The target is antibiotic biosynthesis monooxygenase from Actinomycetota.

Target sequence: MTAKDAYVAVIFTSVRTEHHQGEYAIWASRMDELVREQPGFMDHASVRDPLSRFGITVAYFADDASAAAWKQLAEHVEAQQLGREMFYSEYSVRMATVYRSYEFMAPK

Starting nanobody, numbered sequentially along its chain: EVQLVESGGGLVQPGRSLTLSCAASGFIVSTYFMGWYRQAPGKQRELVAAILRRLLMYADSVKGRFTISRDNAKNSIYLQMNSLRPEDTALYYCAAINGKTSKKYWGQGTQVTVSS

The two are predicted to dock like this:
């Protein structure tokens, strides 16, 4: 297959701080609204373990340019600073090319 | 000394509007996480709206009805509350968070009562 079928995964792993749960909730809701409005956004999935506070979010974008535009969005840049100051004790971001994918849906 | 003074609360009928104000001194509001919180009797205090720089954030229960804003010249933030409902009845507080220290500063609160 050609490279035009490839897309980008942005893999975010983090550990939440013990504080600011209410502030985090409305902050995270706003981030979800912003990313869904981005040109080239495809989908995301997110989970967080309540005991360890470890979380994983994977966001999919049509191409590198779309993912870079999201990274550089001024409102998102300011939100990331707030994340470092109040919401996360640590995090990492990895970007990957998805060159093949498969899906399964169990019969109901 | 950091001070936050809320005003604008009152008694209103359902469906009406109120504007709350929070005047700050001792710091510059545009550089802090500023929020409006509310506490109904017997409930925990909850954040309903916040502003940091150009980032505006709202609890789901108030989206589309409440609007937070900032006036840098008056060093103040506001909460425009439209389409008020009885469940919005609460003591409303302005708060500021120093992101570097995590210290939170509170005003004394202003009462909003929505009753038919």
């Amino acid at each position: 297959m050609t490279a035009k079928d490839a897309y980008v995964a942005v893999i975010f792993t983090s550990v939440r701080t013990e504080h600011h749960q209410g502030e985090y909730a409305i902050w995270a809701s706003r981030m979800d609204e912003l990313v869904r409005e981005q040109p080239g956004f495809m989908d995301h999935a997110s989970v967080r373990d309540p005991l360890s506070r470890f979380g994983i979010t994977v966001a999919y974008f049509a191409d590198d340019a779309s993912a870079a535009a999201w990274k550089q969005l001024a409102e998102h840049v300011e939100a990331q600073q707030l994340g470092r100051e109040m919401f996360y004790s640590e995090y990492s971001v990895r970007m990957a090319t998805v060159y093949r994918s498969y899906e399964f849906m169990a019969p109901k | 000394e950091v001070q936050l003074v809320e005003s604008g609360g009152g008694l209103v009928q359902p469906g009406r509007s109120l504007t709350l104000s929070c005047a700050a001194s001792g710091f510059i509001v545009s550089t802090y996480f500023m929020g409006w919180y509310r506490q109904a009797p017997g409930k925990q205090r909850e954040l309903v709206a916040a502003i940091l720089r150009r980032l505006l954030m709202y609890a789901d229960s108030v989206k589309g009805r409440f609007t937070i804003s900032r006036d840098n010249a008056k060093n103040s933030i506001y909460l425009q509350m439209n389409s008020l409902r009885p469940e919005d009845t609460a003591l409303y507080y302005c708060a500021a968070i120093n992101g570097k220290t995590s210290k939170k500063y509170w005003g004394q609160g202003t009462q909003v009562t929505v009753s038919s």

All structures and outcomes here come from comparing computed predictions, not from measurements.

## Design 1

Q: The binder's Arg54 lies against target Glu78, forming a salt bridge and a backbone hydrogen bond. Is Arg54→Ser likely to harm binding?

A: No, it is predicted to help, and this design becomes the reference, the best so far, on which the next is built. Ser54 only grazes target Val77, so the contacts do not explain the gain.

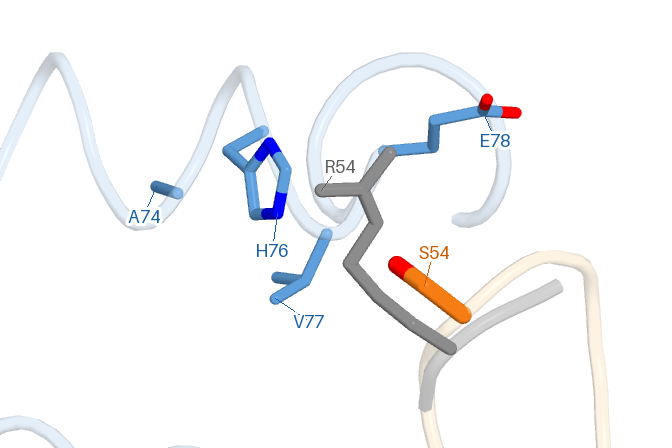
Arg54→Ser, with the old side chain gray, the new one orange, and target Ala74, His76, Val77 and Glu78 blue. Dashes in these pictures mark polar contacts in a single prediction; the discussion ignores those that don't recur across predictions.

## Design 2

Q: The binder's Ile97, in CDR3, rests against target His20, Glu23 and Met86. What's the verdict on Ile97→Arg?

A: Unfavorable, with much weaker predicted binding. The binder can no longer be placed reliably. A long, charged side chain probably fits this spot poorly, despite the nearby glutamate.

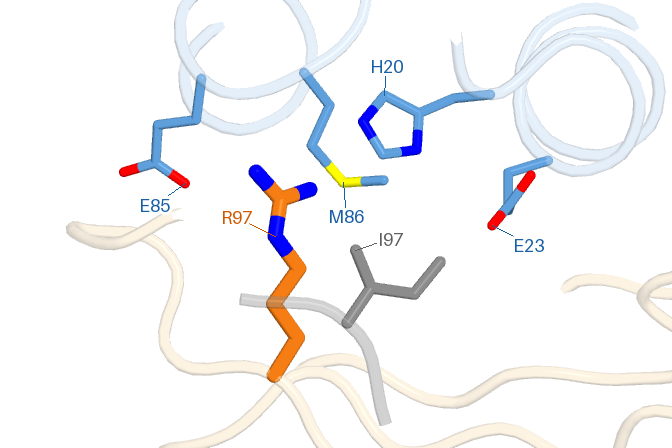
Ile97→Arg with target His20, Glu23, Glu85 and Met86.

## Design 3

Q: The binder's Leu52, in CDR2, touches target Leu82. Does Leu52→Val make the binder stick better?

A: Yes, predicted binding improves, and Val52 joins the reference. It still meets target Leu82, so the shorter side chain may supply the same hydrophobic contact with less crowding.

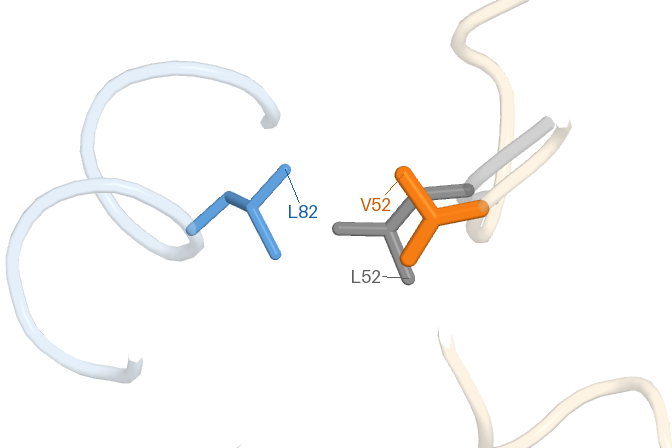
Leu52→Val beside target Leu82.

## Design 4

Q: The binder's Ile28, in CDR1, makes no consistent contact with the target. How does Ile28→Thr affect the favorability of binding?

A: It is essentially unaffected in the prediction, and the reference stands. Threonine finds no partner either, which probably explains why its added polarity matters little.

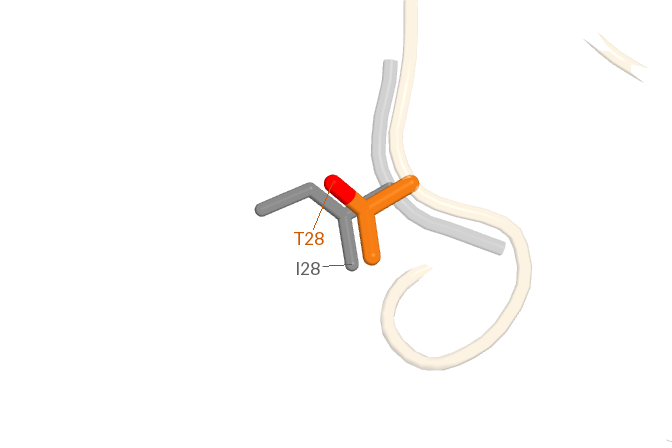
Ile28→Thr, with no target residue near enough to draw.

## Design 5

Q: The binder's Lys104, in CDR3, just brushes target Glu23. Is Lys104→Leu an upgrade over the reference?

A: No, it is a predicted downgrade. Leu104 loses touch with the target, although binder Lys63 gains a hydrogen bond to target Ser29. A positive charge near Glu23 may help even without close contact.

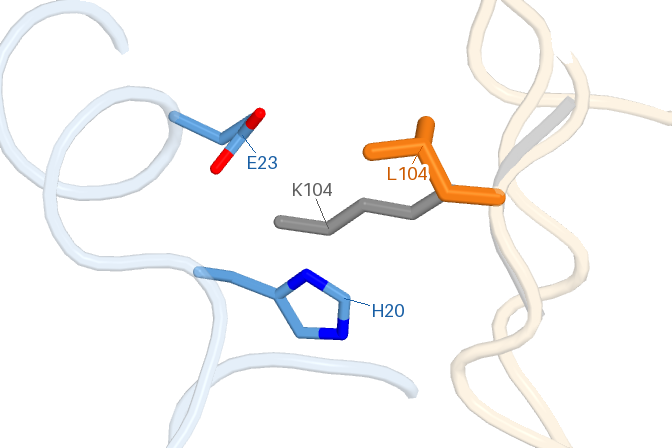
Lys104→Leu with target His20 and Glu23.

## Design 6

Q: In the binder's CDR3, Gly99 skims target Glu85 and Met86, while Ser102 hydrogen-bonds to target His20. What happens with Gly99→Tyr + Ser102→Thr?

A: Predicted binding stays level, and neither mutation is kept. Tyr99 settles against target Glu85 and Met86, and binder Leu55 reaches target Leu82. However, Thr102 lacks the hydrogen bond, and binder Arg53 loses its packing against target Glu78. Gains and losses may cancel.

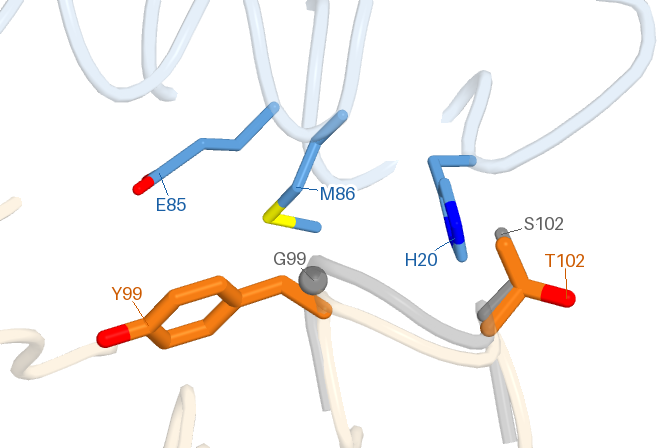
Gly99→Tyr + Ser102→Thr with target His20, Glu85 and Met86.

## Design 7

Q: The binder's Phe33, in CDR1, presses on target Glu23 and Met86. Its Arg53, in CDR2, lies along target Glu78 and forms salt bridges with Glu78 and Glu85. Is Phe33→Arg + Arg53→Tyr likely to be harmful?

A: Yes, the predicted harm is large, and no dependable binding arrangement emerges. Putting charge into an aromatic contact could be responsible, as could removing the salt bridges. This pair cannot separate the two.

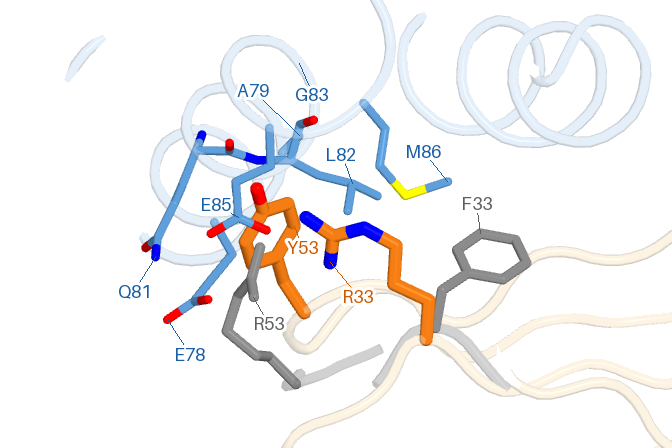
Phe33→Arg + Arg53→Tyr laid onto the reference's pose, with target Glu78, Leu82, Glu85 and Met86.

## Design 8

Q: The binder's Arg53 pairs with target Glu78 and Glu85. What's the verdict on Arg53→Asn alone?

A: Unfavorable, with weaker predicted binding. Asn53 touches target Gln80 instead, and binder Leu55 gains contact with target Arg30. The short, neutral amide cannot form salt bridges, which likely accounts for the loss.

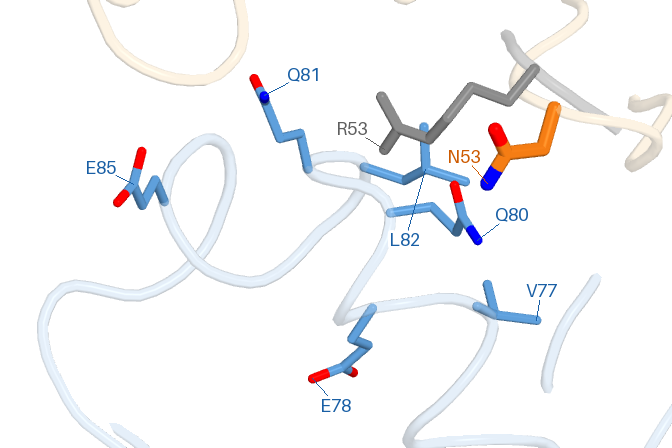
Arg53→Asn with target Glu78, Gln80, Gln81 and Glu85.

## Design 9

Q: The binder's Phe33 sits against target Glu23 and Met86, and its Lys104 lightly touches Glu23. Does Phe33→Lys + Lys104→Asn make it stick better?

A: No, predicted binding is far worse. Lys33 contacts target Leu82, Glu85 and Met86, with a salt bridge to Glu85, while Asn104 only grazes Glu23. Other contacts appear, but binder Ile97 loses its packing against target His20 and Glu23, as does binder Arg53 against target Glu78. The new salt bridge apparently cannot offset losing the ring at 33, the charge at 104, or both.

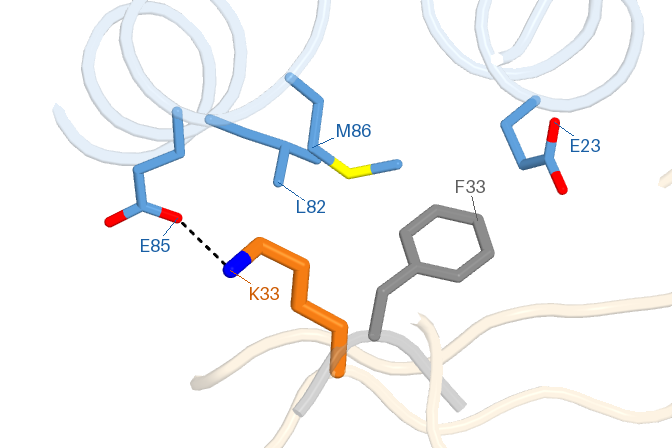
Phe33→Lys with target Glu23, Leu82, Glu85 and Met86.

## Design 10

Q: The binder's Ser102 hydrogen-bonds to target His20. How does Ser102→Thr alone affect the favorability of binding?

A: It goes down in the prediction. Thr102 trades that bond for contact with target His19. Binder Leu55 gains contact with target Trp27 and Arg30, while binder Arg53 loses its packing and salt bridge with target Glu78. The extra methyl group may nudge the binder out of position, a cost that Tyr99 perhaps offsets in design 6.

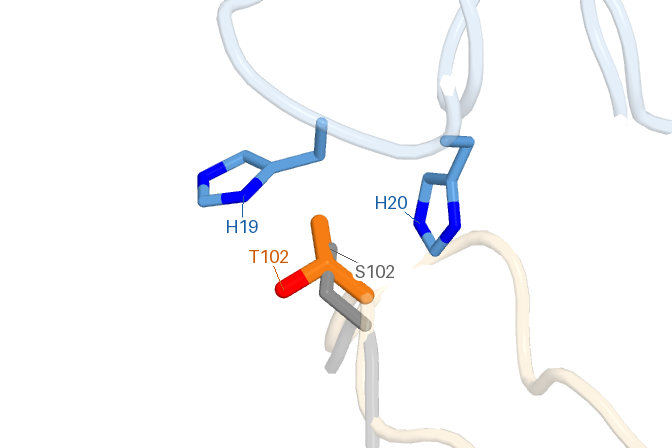
Ser102→Thr beside target His19 and His20.

## Design 11

Q: In the binder's CDR2, Leu55 brushes target Trp27 and Met31, and Tyr58 brushes target Ile26. Is Leu55→Ile + Tyr58→Phe an upgrade?

A: No, it is a predicted sideways move and is not kept. Ile55 rests on target Glu78 and Ala79, while Phe58 stays at the edge of Ile26. Both mutations roughly preserve size and character, which may be why they are tolerated.

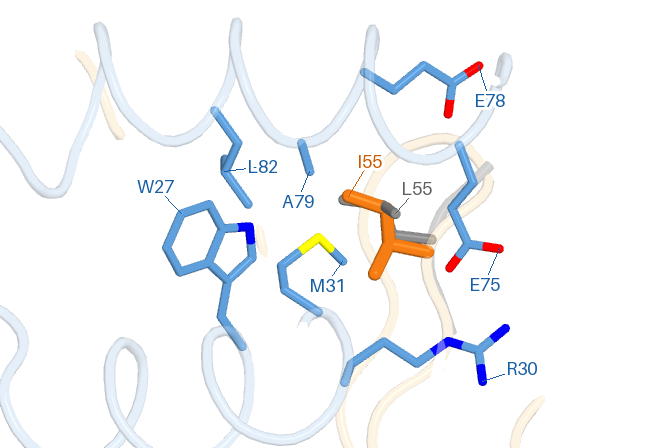
Leu55→Ile with target Trp27, Met31, Glu78 and Ala79.

## Design 12

Q: The binder's Leu56, in CDR2, scarcely reaches target Arg30. What happens with Leu56→Trp?

A: Binding is expected to deteriorate. Trp56 makes a backbone hydrogen bond with target Arg30, and binder Ser102 gains contact with target His19. These additions do not explain the decline, though the bulky ring may be hard to accommodate.

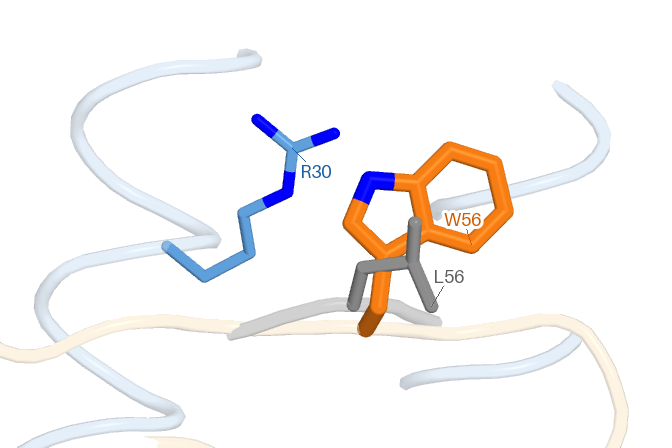
Leu56→Trp beside target Arg30.

## Design 13

Q: The binder's Leu55 lightly touches target Trp27 and Met31, and its Ala59, also in CDR2, skims target Ile26. Is Leu55→Tyr + Ala59→Ser likely to be harmful?

A: Yes, predicted binding is far weaker, and the binder's placement becomes uncertain. Tyrosine may be too large for the space between the target's helices, but a contribution from Ser59 cannot be excluded.

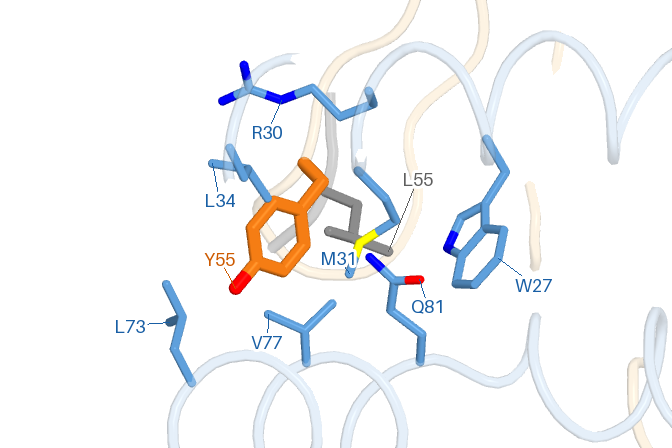
Leu55→Tyr with target Trp27, Arg30, Met31 and Val77.

## Design 14

Q: The binder's Gly99 hardly meets target Glu85 and Met86, and its Lys104 has only slight contact with target Glu23. What's the verdict on Gly99→Ile + Lys104→Arg?

A: Favorable, with stronger predicted binding, and both mutations enter the reference. Ile99 nestles against target Glu85 and Met86, and Arg104 forms a salt bridge with Glu23. Binder Leu55 also gains contact with target Leu82, and binder Lys63 hydrogen-bonds to target Ser29. Added nonpolar surface and arginine's longer reach could both help, but neither is tested alone.

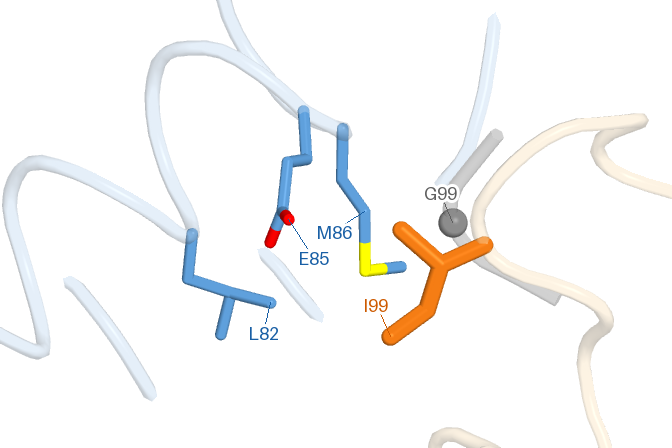
Gly99→Ile with target Leu82, Glu85 and Met86.

## Design 15

Q: The binder's Val52 touches target Leu82, and its Arg53 pairs with target Glu78 and Glu85. Does Val52→Leu + Arg53→Lys make it stick better?

A: No, predicted binding worsens. Leu52 still meets target Leu82, but binder Leu55 no longer does. Lys53 touches target Glu78 and hydrogen-bonds to Gln81, yet forms no salt bridge. New hydrogen bonds from binder Ser54 to Glu78 apparently fail to compensate. Given designs 3 and 8, either mutation could contribute.

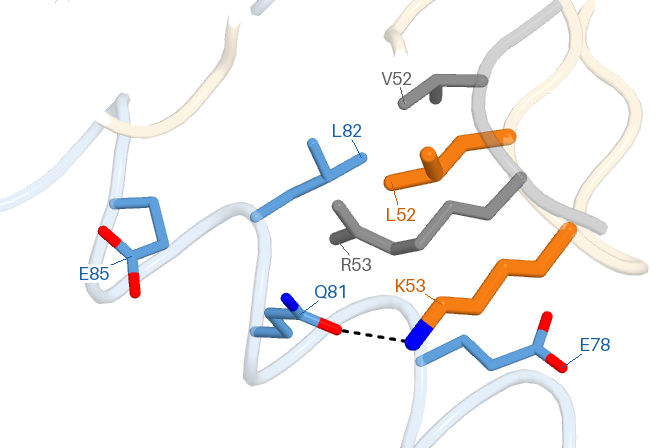
Val52→Leu + Arg53→Lys with target Glu78, Gln81, Leu82 and Glu85.

## Design 16

Q: The binder's Val29, in CDR1, has no lasting target contact, while its Ser102 hydrogen-bonds to target His20. How does Val29→Ile + Ser102→Gly affect the favorability of binding?

A: It is about unchanged in the prediction, so the reference stays. Ile29 remains uninvolved, and Gly102 only grazes His20. The hydrogen bond therefore seems dispensable, suggesting that threonine's cost in design 10 comes from its shape.

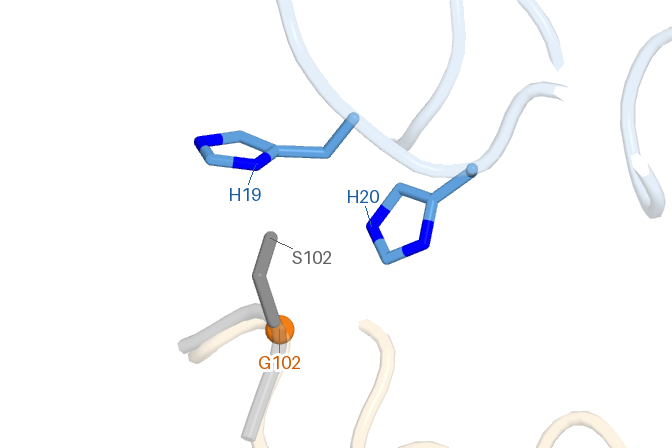
Ser102→Gly beside target His19 and His20.

## Design 17

Q: The binder's Ile99 lies against target Glu85 and Met86. Is Ile99→Met an upgrade?

A: No, the prediction is a sideways move, and Ile99 stays. Methionine covers the same residues, and binder Arg53 adds contact with target Gln81. This patch seems to accept different hydrophobic shapes.

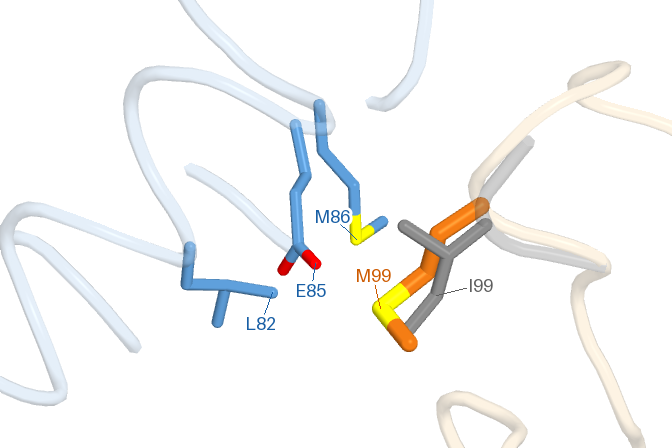
Ile99→Met with target Leu82, Glu85 and Met86.

## Design 18

Q: The binder's Ser54, in CDR2, just reaches target Glu78. What happens with Ser54→Thr?

A: Binding is expected to stay level, and serine is retained. Threonine's contact with Glu78 is equally faint, so its methyl group probably neither fills a gap nor causes crowding.

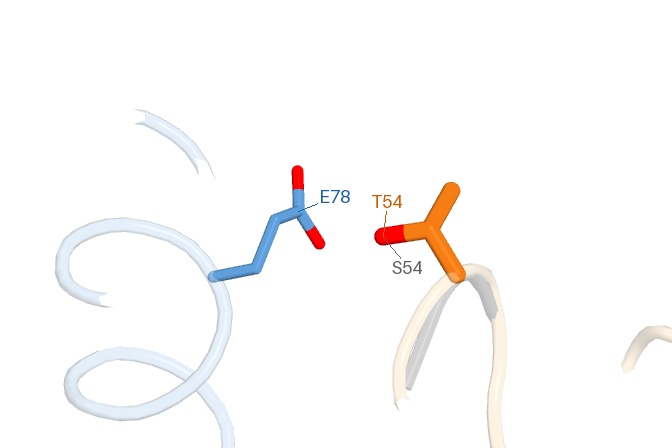
Ser54→Thr beside target Glu78.

## Design 19

Q: The binder's Ser54 only brushes target Glu78. Is Ser54→Arg, which restores the starting residue, likely to be harmful?

A: No, it is predicted to be neutral, and the reference stands. Arg54 regains its salt bridge with Glu78 without a net benefit. The contrast with design 1 suggests that this position's effect depends on the rest of the binder.

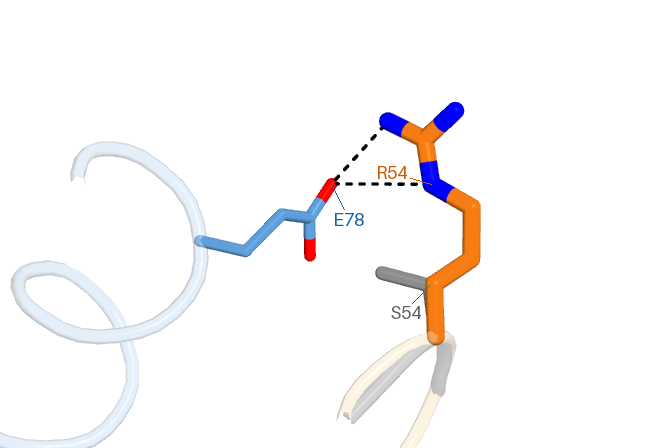
Ser54→Arg beside target Glu78.

## What the predictions favor

The best of the series is design 14, which carries Leu52→Val + Arg54→Ser + Gly99→Ile + Lys104→Arg. Its interface is modelled with confidence, and its predicted binding is far better than the starting nanobody's.

Its sequence: EVQLVESGGGLVQPGRSLTLSCAASGFIVSTYFMGWYRQAPGKQRELVAAIVRSLLMYADSVKGRFTISRDNAKNSIYLQMNSLRPEDTALYYCAAINIKTSKRYWGQGTQVTVSS

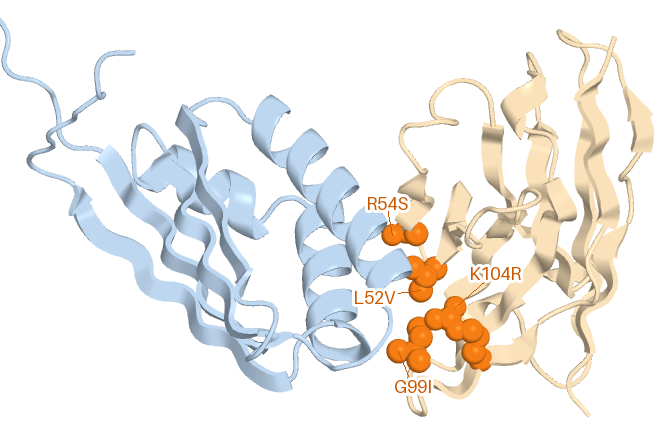
The whole complex, with the target pale blue, the binder pale orange and side chains that differ from the start as orange spheres.

The predictions favor a binder that combines hydrophobic packing with well-placed positive charges on this mostly helical site. Around target Leu82 and Met86, they favor an aromatic ring at binder position 33, a compact valine at 52, aliphatic side chains at 55 and 97, and isoleucine or methionine at 99. For the target's acidic residues, they favor arginine at binder position 53, facing Glu78 and Glu85, and a positive charge at 104, facing Glu23. Small residues suit binder position 102, while 54 is tolerant in the best design.

Other modelled contacts come from positions never varied here. Binder Tyr37 hydrogen-bonds to target Glu23, binder Leu47 and Met57 together cover target Glu23, Ile26, Trp27 and Arg30, and binder Lys63 engages target Ser29 and Glu33.

In the binder, the predictions disfavor arginine at 97, loss of the charge at 53 or 104, tryptophan at 56 and threonine at 102. Positive charge at 33 and tyrosine at 55 also look worth avoiding, although that evidence comes only from paired mutations.